# A nanobody at the tryptophan strand of RraB

A tryptophan flanked by glycines sits in a β-strand of RraB, the ribonuclease E inhibitor from Rhodobacterales. Its broad indole ring is the landmark of the site explored here, as a script makes mutations in a 122-residue nanobody. All structures and effects on binding come from computer prediction, and none from a laboratory measurement.

Target sequence: MDPDLEKQRNETFWVFNDIASKNPIPEMAIVDFHMIPSNSHAEWEKMSKELQGQGFTVERHDDPEGPTMEIRTRPLALSAEVIWEYEERLTLLARRYNFKPDGWGFSGVSTNEGFVGV

Starting nanobody: QVQLQESGGGLVQAGGSLRLSCAASGSTFIIFYMGWYRQAPGKEREFVATISLSGSPDYADSVKGRFTISRDNAKNTVYLQMNSLKPEDTAVYYCAVAESFSYRRASSFDYWGQGTQVTVSS

A model of the two together, with the target as the first chain:
Amino acid sequence: MDPDLEKQRNETFWVFNDIASKNPIPEMAIVDFHMIPSNSHAEWEKMSKELQGQGFTVERHDDPEGPTMEIRTRPLALSAEVIWEYEERLTLLARRYNFKPDGWGFSGVSTNEGFVGV
Amino acid sequence: QVQLQESGGGLVQAGGSLRLSCAASGSTFIIFYMGWYRQAPGKEREFVATISLSGSPDYADSVKGRFTISRDNAKNTVYLQMNSLKPEDTAVYYCAVAESFSYRRASSFDYWGQGTQVTVSS
């Protein structure tokens, strides 16, 4: 694992554990990953099309600090390990299209079987 | 789409109390943060209080010890108990909710209420 990925993994586990120390963690969640251009050659359409073909929802946000690609999963069993599994794969894919990671988030889903909120 | 319904605002004399409520409906996701912001005429909207899903509160310094935030997760409802009110607390109070955690913007709110007026006379 390259040093940047190792640092990214350690950060993801630390952040998730911090959230879990302060909140009940839902069993299931939609996870979103944010990617930003590494340079002016970022291939938005190609990356979006590949991700959509894999079942992700992809949206572009045009913020004042610059454009961001939001990549949302289907509902997943939520854990630091599952988040990292997707984040690592998406980071490596993003590098091929001149994107770099810019964080992640999740929204706990409310279902008969999956809702664990208080 | 989440819809927010605030209530409990009004006119009160300095030193008095008010209790604001805000019910969230229409969410298909867990609401991780609920909170209150306020905006006085000619001023920017400012943070008042937030509460996490587990019930951990956070307050602006100007309201600590006078205001208490709480939530009822079964009703998706947040409350703001405002005691020892001062004329400078006069503002429109806005309810806000966040359905997500964001590593980049963990405190970002996704939905905002229409606001309820609180007026404190001297």

Residues are numbered sequentially along each chain, with no antibody numbering scheme. Each mutant is built on and compared with the template, the best design so far. The first template is the starting nanobody, which has no reliably predicted position on RraB.

## The CDR2 and CDR3 loops

The first mutant puts phenylalanine in place of Leu53 in CDR2, with leucine in place of Ser102 and isoleucine in place of Arg104 in CDR3. Predicted binding is weaker. The loops become more hydrophobic, yet the nanobody still finds no definite position, so there are no dependable contacts to explain the drop. The template stays as it was.

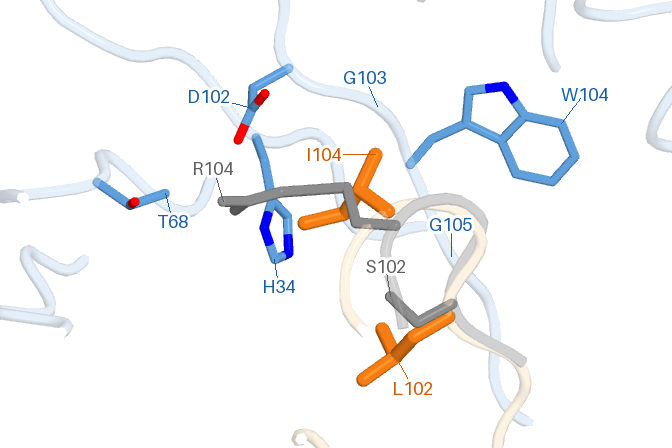
Isoleucine in place of Arg104 and leucine in place of Ser102, near target His34, Asp102 and Trp104, with old side chains gray, new ones orange and target residues blue. In every panel, a dashed line is a polar contact in that particular model; the text follows the consensus of the predictions, so the two can differ.

With arginine in place of Glu99 and tyrosine in place of Ser100, the modelled interface deteriorates. These CDR3 mutations reverse a charge and add a large ring next door. The docking remains uncertain, and neither is kept.

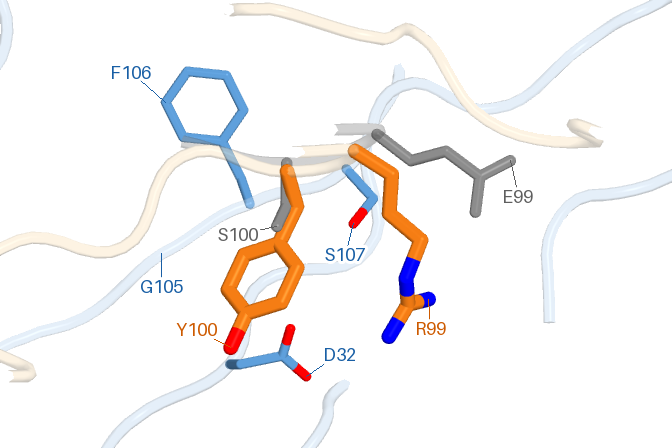
Tyrosine in place of Ser100 and arginine in place of Glu99, with target Asp32, Phe106 and Ser107.

Tyrosine in place of both Phe32 in CDR1 and Arg104 in CDR3 is predicted to be harmful. Tyrosine can offer a ring and a hydrogen bond at once, but no trustworthy arrangement emerges to show a partner for either. The template is unchanged.

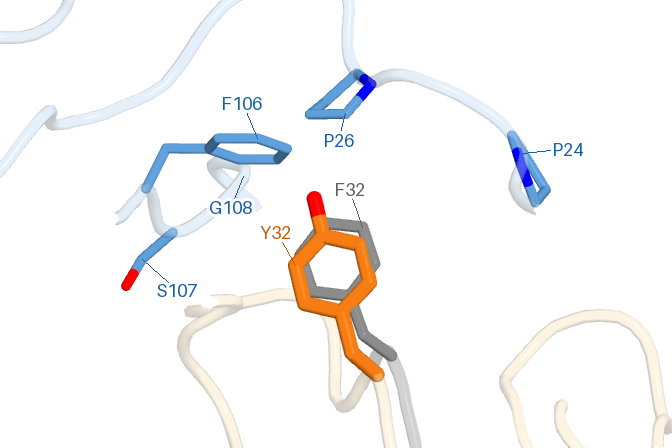
Tyrosine in place of Phe32, with target Pro24, Pro26 and Phe106.

Next come lysine in place of Leu53, threonine in place of Ser100 and leucine in place of Tyr103, a set predicted to diminish binding. CDR2 gains a charge and CDR3 loses a ring, with the binding mode still unresolved. All are dropped.

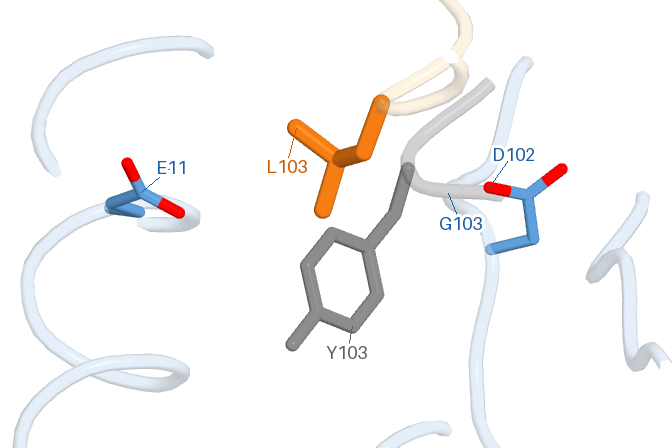
Leucine in place of Tyr103, with the old binder laid onto the new pose beside target Glu11, Asp102 and Gly103.

## CDR1 and its neighbouring loops

Serine in place of Ile30 in CDR1, paired with tyrosine in place of Ser100, gives weaker predicted binding. One position loses bulk while the other gains it. With no settled complex to inspect, the cause is unknown, and the template stands.

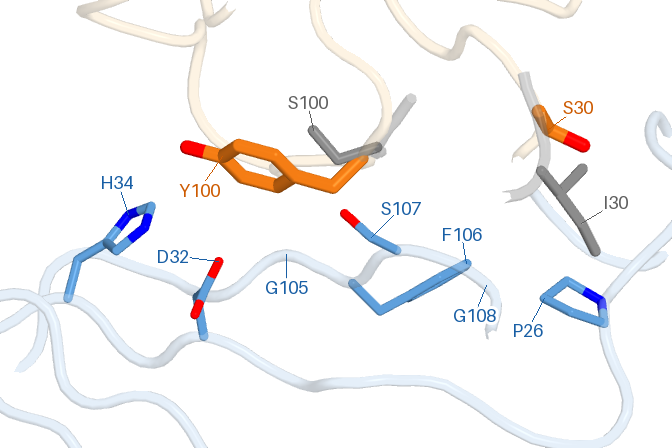
Tyrosine in place of Ser100 and serine in place of Ile30, with target Pro26, Asp32, Phe106 and Ser107.

The combination of tyrosine in place of Phe29 in CDR1 and proline in place of Ser54 in CDR2 is predicted to be damaging. Proline restricts a loop's shape, which helps only if that shape suits the target. Here the placement stays doubtful, and the pair is discarded.

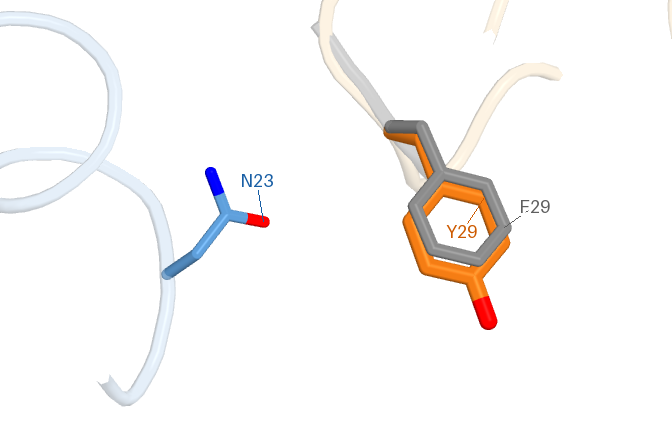
Tyrosine in place of Phe29, with the old binder laid onto the new pose near target Asn23.

When the nanobody takes isoleucine in place of Leu53 and serine in place of Phe101, the modelled interface deteriorates. The CDR2 mutation is conservative, whereas the CDR3 mutation removes a whole aromatic ring. Neither version docks convincingly, so their effects cannot be separated, and neither mutation is retained.

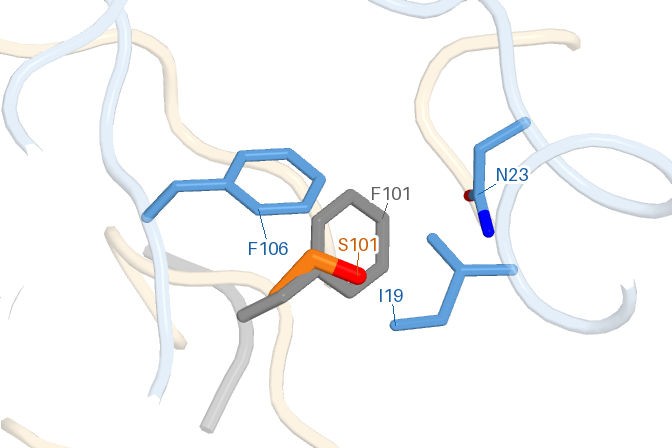
Serine in place of Phe101, with target Ile19, Asn23 and Phe106.

Phenylalanine in place of Thr28 in CDR1, together with leucine in place of Ser100, is predicted to diminish binding. Trading small polar side chains for greasy ones does not anchor the nanobody, and the starting sequence remains the template.

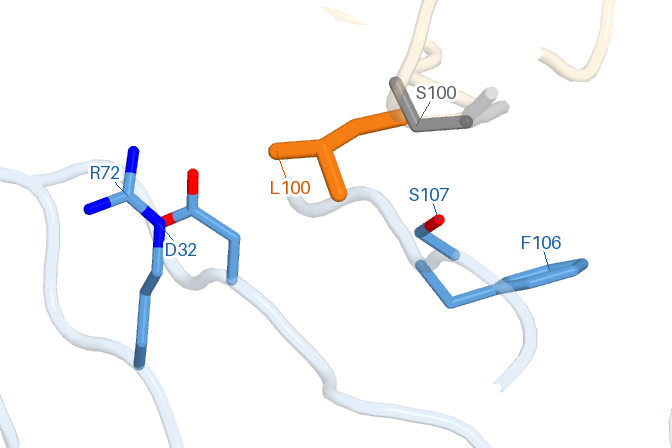
Leucine in place of Ser100, with target Asp32, Arg72, Phe106 and Ser107.

## CDR3 and the Trp104 strand

With serine in place of Ala98 and phenylalanine in place of Tyr103, both in CDR3, predicted binding is far stronger. The nanobody now takes up a well-defined position. Its Phe103 rests against target Trp104 and against Glu11 and Val15 on a helix, while its backbone hydrogen-bonds to the backbone of Trp104.

A ring without a hydroxyl plausibly suits this largely nonpolar spot between helix and strand. Binder Ser98 has no consistent contact with RraB, but it could influence the loop's shape, so the credit belongs to the pair. This mutant becomes the template.

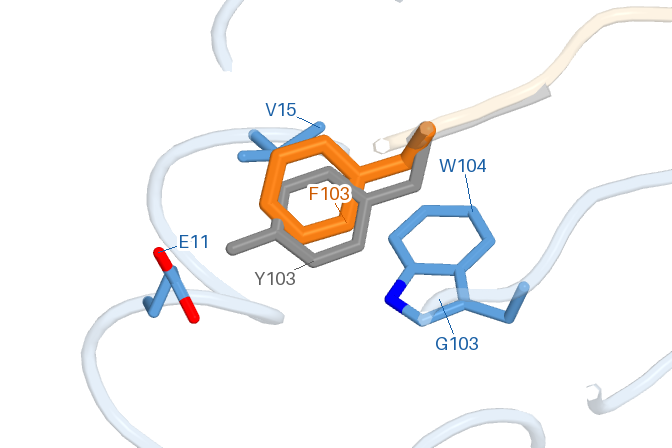
Phenylalanine in place of Tyr103, with target Glu11, Val15, Gly103 and Trp104.

The next mutant has alanine in place of Ser98, tyrosine in place of Phe103 and asparagine in place of the binder's Ser107. The modelled interface deteriorates sharply. The defined position is lost, along with the contacts of Phe103 at target Glu11, Val15 and Trp104. This sequence is simply the starting nanobody plus Asn107, which supports the value of Ser98 and Phe103 together without separating them. The template keeps both.

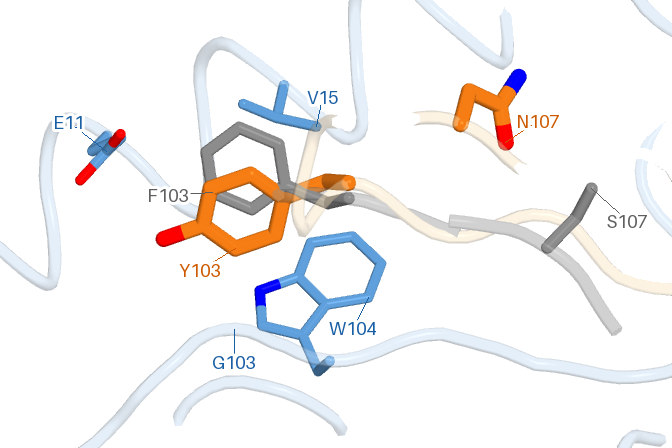
Tyrosine in place of Phe103 and asparagine in place of binder Ser107, with target Glu11, Val15 and Trp104.

Proline in place of Ile30, glycine in place of Ala106 and proline in place of the binder's Ser107 are together predicted to boost binding. Ile30 touches target Asn23 and Pro24, whereas Pro30 reaches only Pro24. Binder positions 106 and 107 in CDR3 make no lasting contact before or after.

The contacts therefore do not explain the gain. Glycine and proline alter which backbone shapes are accessible, so loop geometry is a possible cause. All three mutations enter the template.

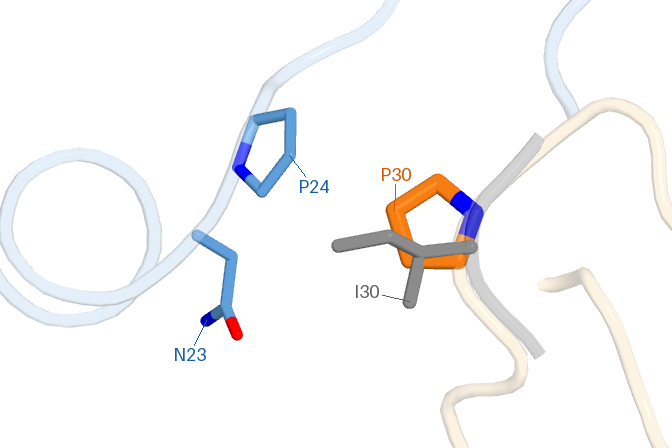
Proline in place of Ile30, with target Asn23 and Pro24.

## Val15, Ile19 and Phe106

Tyrosine in place of Phe101 with glutamate in place of Phe103 is predicted to be very damaging. Binder Phe101 lies against target Val15, Ile19, Trp104 and Phe106, and forms a backbone hydrogen bond with Phe106. Tyr101 keeps all of this except Val15. Glu103 stays against Trp104, keeps the backbone bond and adds further hydrogen bonds to that residue, but gives up Glu11 and Val15.

Neither position now covers Val15, and a negative charge has arrived near the target's acidic Glu11. The extra hydrogen bonds seem a poor exchange for that nonpolar packing. The template retains both phenylalanines.

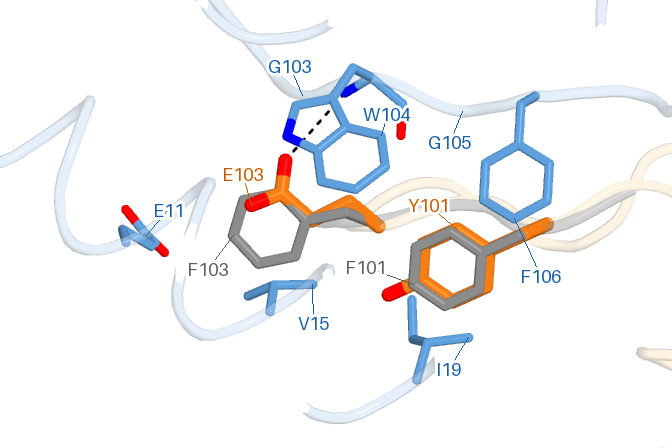
Tyrosine in place of Phe101 and glutamate in place of Phe103, with target Glu11, Val15, Ile19, Trp104 and Phe106.

With leucine in place of Phe32, isoleucine in place of Phe101 and glutamine in place of Arg104, predicted binding is much weaker. In the template, Phe32 joins Phe101 against target Phe106, and Arg104 lies along target Asp102 and Gly103. The mutant cannot be placed with any confidence.

Smaller aliphatic side chains may fail to cover the surface that the rings shared around Phe106, although the simultaneous loss of arginine prevents a firm assignment. None of these mutations is carried forward.

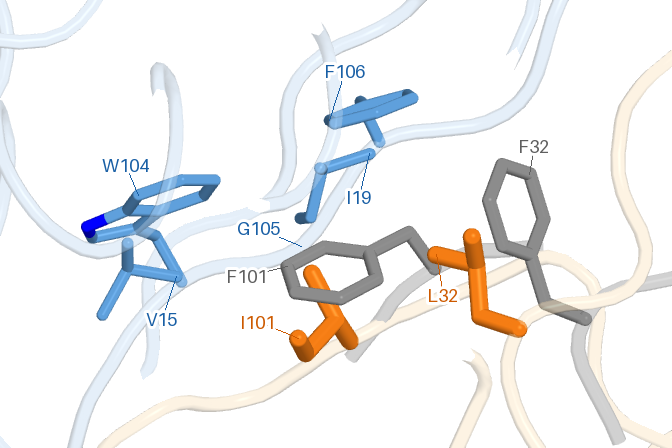
Isoleucine in place of Phe101 and leucine in place of Phe32, with target Val15, Ile19, Trp104 and Phe106.

## The Pro24 loop and Asp102

Leucine in place of Pro30 and glycine in place of Arg104 are jointly predicted to be advantageous. Leu30 keeps the contact with target Pro24 and extends to Asn23, as the original isoleucine did. Gly104 only grazes target Asp102 and Gly103, where arginine had rested against them.

Arg104 formed no salt bridge despite the nearby aspartate, so its long, flexible side chain may have contributed little. The gain could come from the leucine's reach, the glycine's freedom or both. The template takes both mutations.

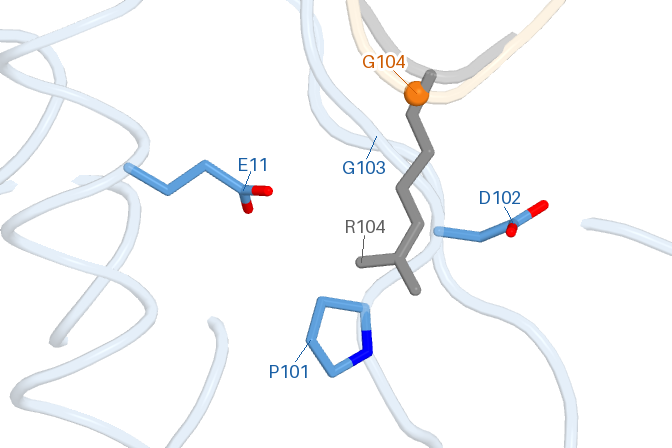
Glycine in place of Arg104, with target Glu11, Pro101, Asp102 and Gly103.

## Around Pro26, Ser107 and Glu11

Glycine in place of Phe29 plus tyrosine in place of Ser100 is predicted to diminish binding greatly. Binder Phe29 sits against target Pro26, Gly108 and Val109, and glycine has no side chain to maintain those contacts. Tyr100 leans on target Phe106 but loses the hydrogen bond that Ser100 makes to target Ser107.

The new ring apparently cannot make up for an uncovered nonpolar patch and a missing polar link. The template is left as it is.

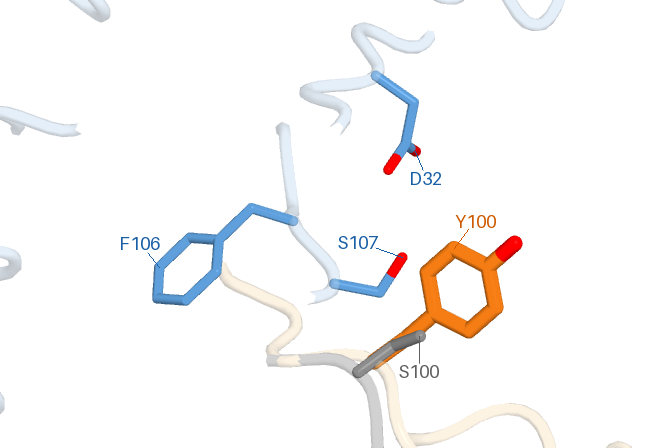
Tyrosine in place of Ser100, with target Asp32, Phe106 and Ser107.

When glycine in place of Phe29 is paired with tyrosine in place of Phe103, predicted binding is weaker. Position 29 again loses its hold on RraB. Tyr103 retains target Val15, Trp104 and the backbone bond, but not Glu11. Elsewhere, binder Leu30 parts from target Asn23, and Ser100 loses its bond to target Ser107.

Tyrosine at 103 is thus compatible with docking in this background. The loss of the Phe29 ring, common to this mutant and the previous one, is a likely contributor to both declines, though it is never tested alone. Neither mutation is kept.

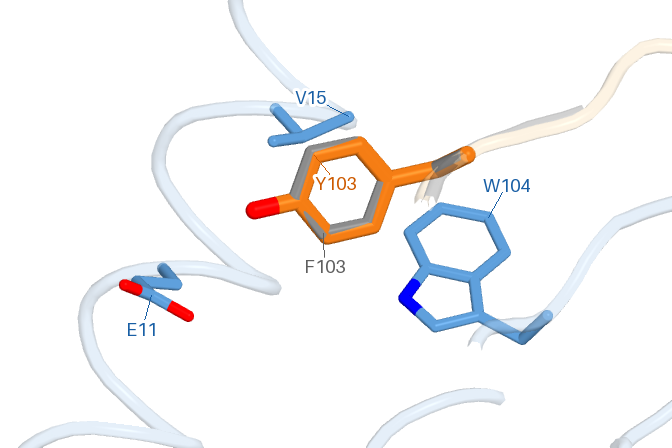
Tyrosine in place of Phe103, with target Glu11, Val15 and Trp104.

Isoleucine in place of Phe29 and histidine in place of Phe103 are predicted to be harmful together. Ile29 still meets target Gly108 and Val109 but misses Pro26. His103 preserves the phenylalanine's contacts and adds a hydrogen bond to target Glu11.

Binder Thr28 also gains a hydrogen bond to target Ser110, and a backbone hydrogen bond links binder Ser54 with target Asn23. Meanwhile, Leu30 loses Asn23 and Ser100 loses its bond to target Ser107. The new polar links appear not to repay these losses, and the template stands.

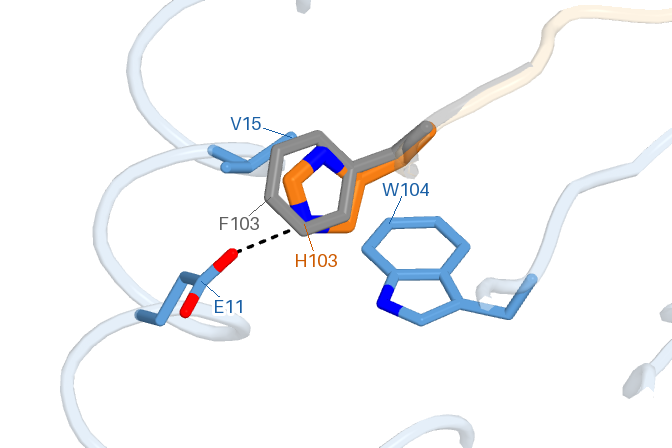
Histidine in place of Phe103, with target Glu11, Val15 and Trp104.

## The whole interface

The best design overall is the template carrying Leu30, Ser98, Phe103, Gly104, Gly106 and Pro107. Its predicted binding is far stronger than that of the starting nanobody, and its interface is modelled with confidence.

Final nanobody: QVQLQESGGGLVQAGGSLRLSCAASGSTFLIFYMGWYRQAPGKEREFVATISLSGSPDYADSVKGRFTISRDNAKNTVYLQMNSLKPEDTAVYYCAVSESFSFGRGPSFDYWGQGTQVTVSS

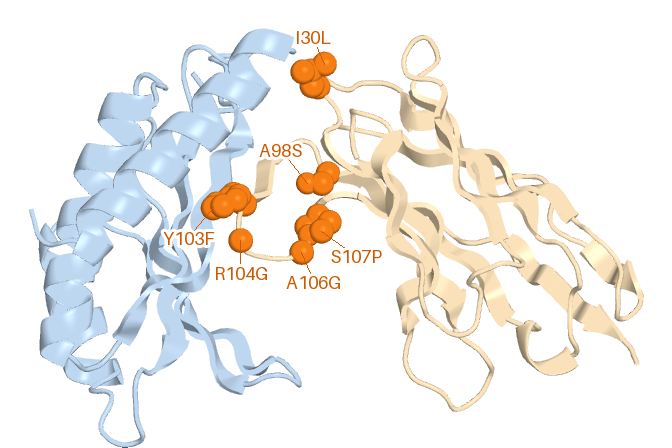
The whole final complex, with the target pale blue, the binder pale orange and side chains that differ from the start as orange spheres.

The predictions favor a binder that pairs its backbone with the RraB strand at Trp104 and Phe106 while covering the adjacent nonpolar surface with rings. Phenylalanines at binder positions 101 and 103 do both, reaching across to the helix at Glu11, Val15 and Ile19. In CDR1, Phe32 adds cover at target Phe106, Phe29 spans Pro26, Gly108 and Val109, and leucine suits position 30 beside Asn23 and Pro24.

Polar side chains complete the modelled interface. A small serine at 100 hydrogen-bonds to target Ser107. Binder Arg105, never mutated here, lies against target His34 and Asp102 and forms salt bridges with Asp63 and Asp102. The favored CDR3 also has glycine at 104, along with Ser98, Gly106 and Pro107, which may act through loop shape.

The predictions argue against shrinking the rings at 29, 32 or 101, placing a bulky residue at 100, putting an acid at 103, or trading nonpolar packing for extra hydrogen bonds. Since every mutant combines mutations, these preferences are firmer as a pattern than at any single position.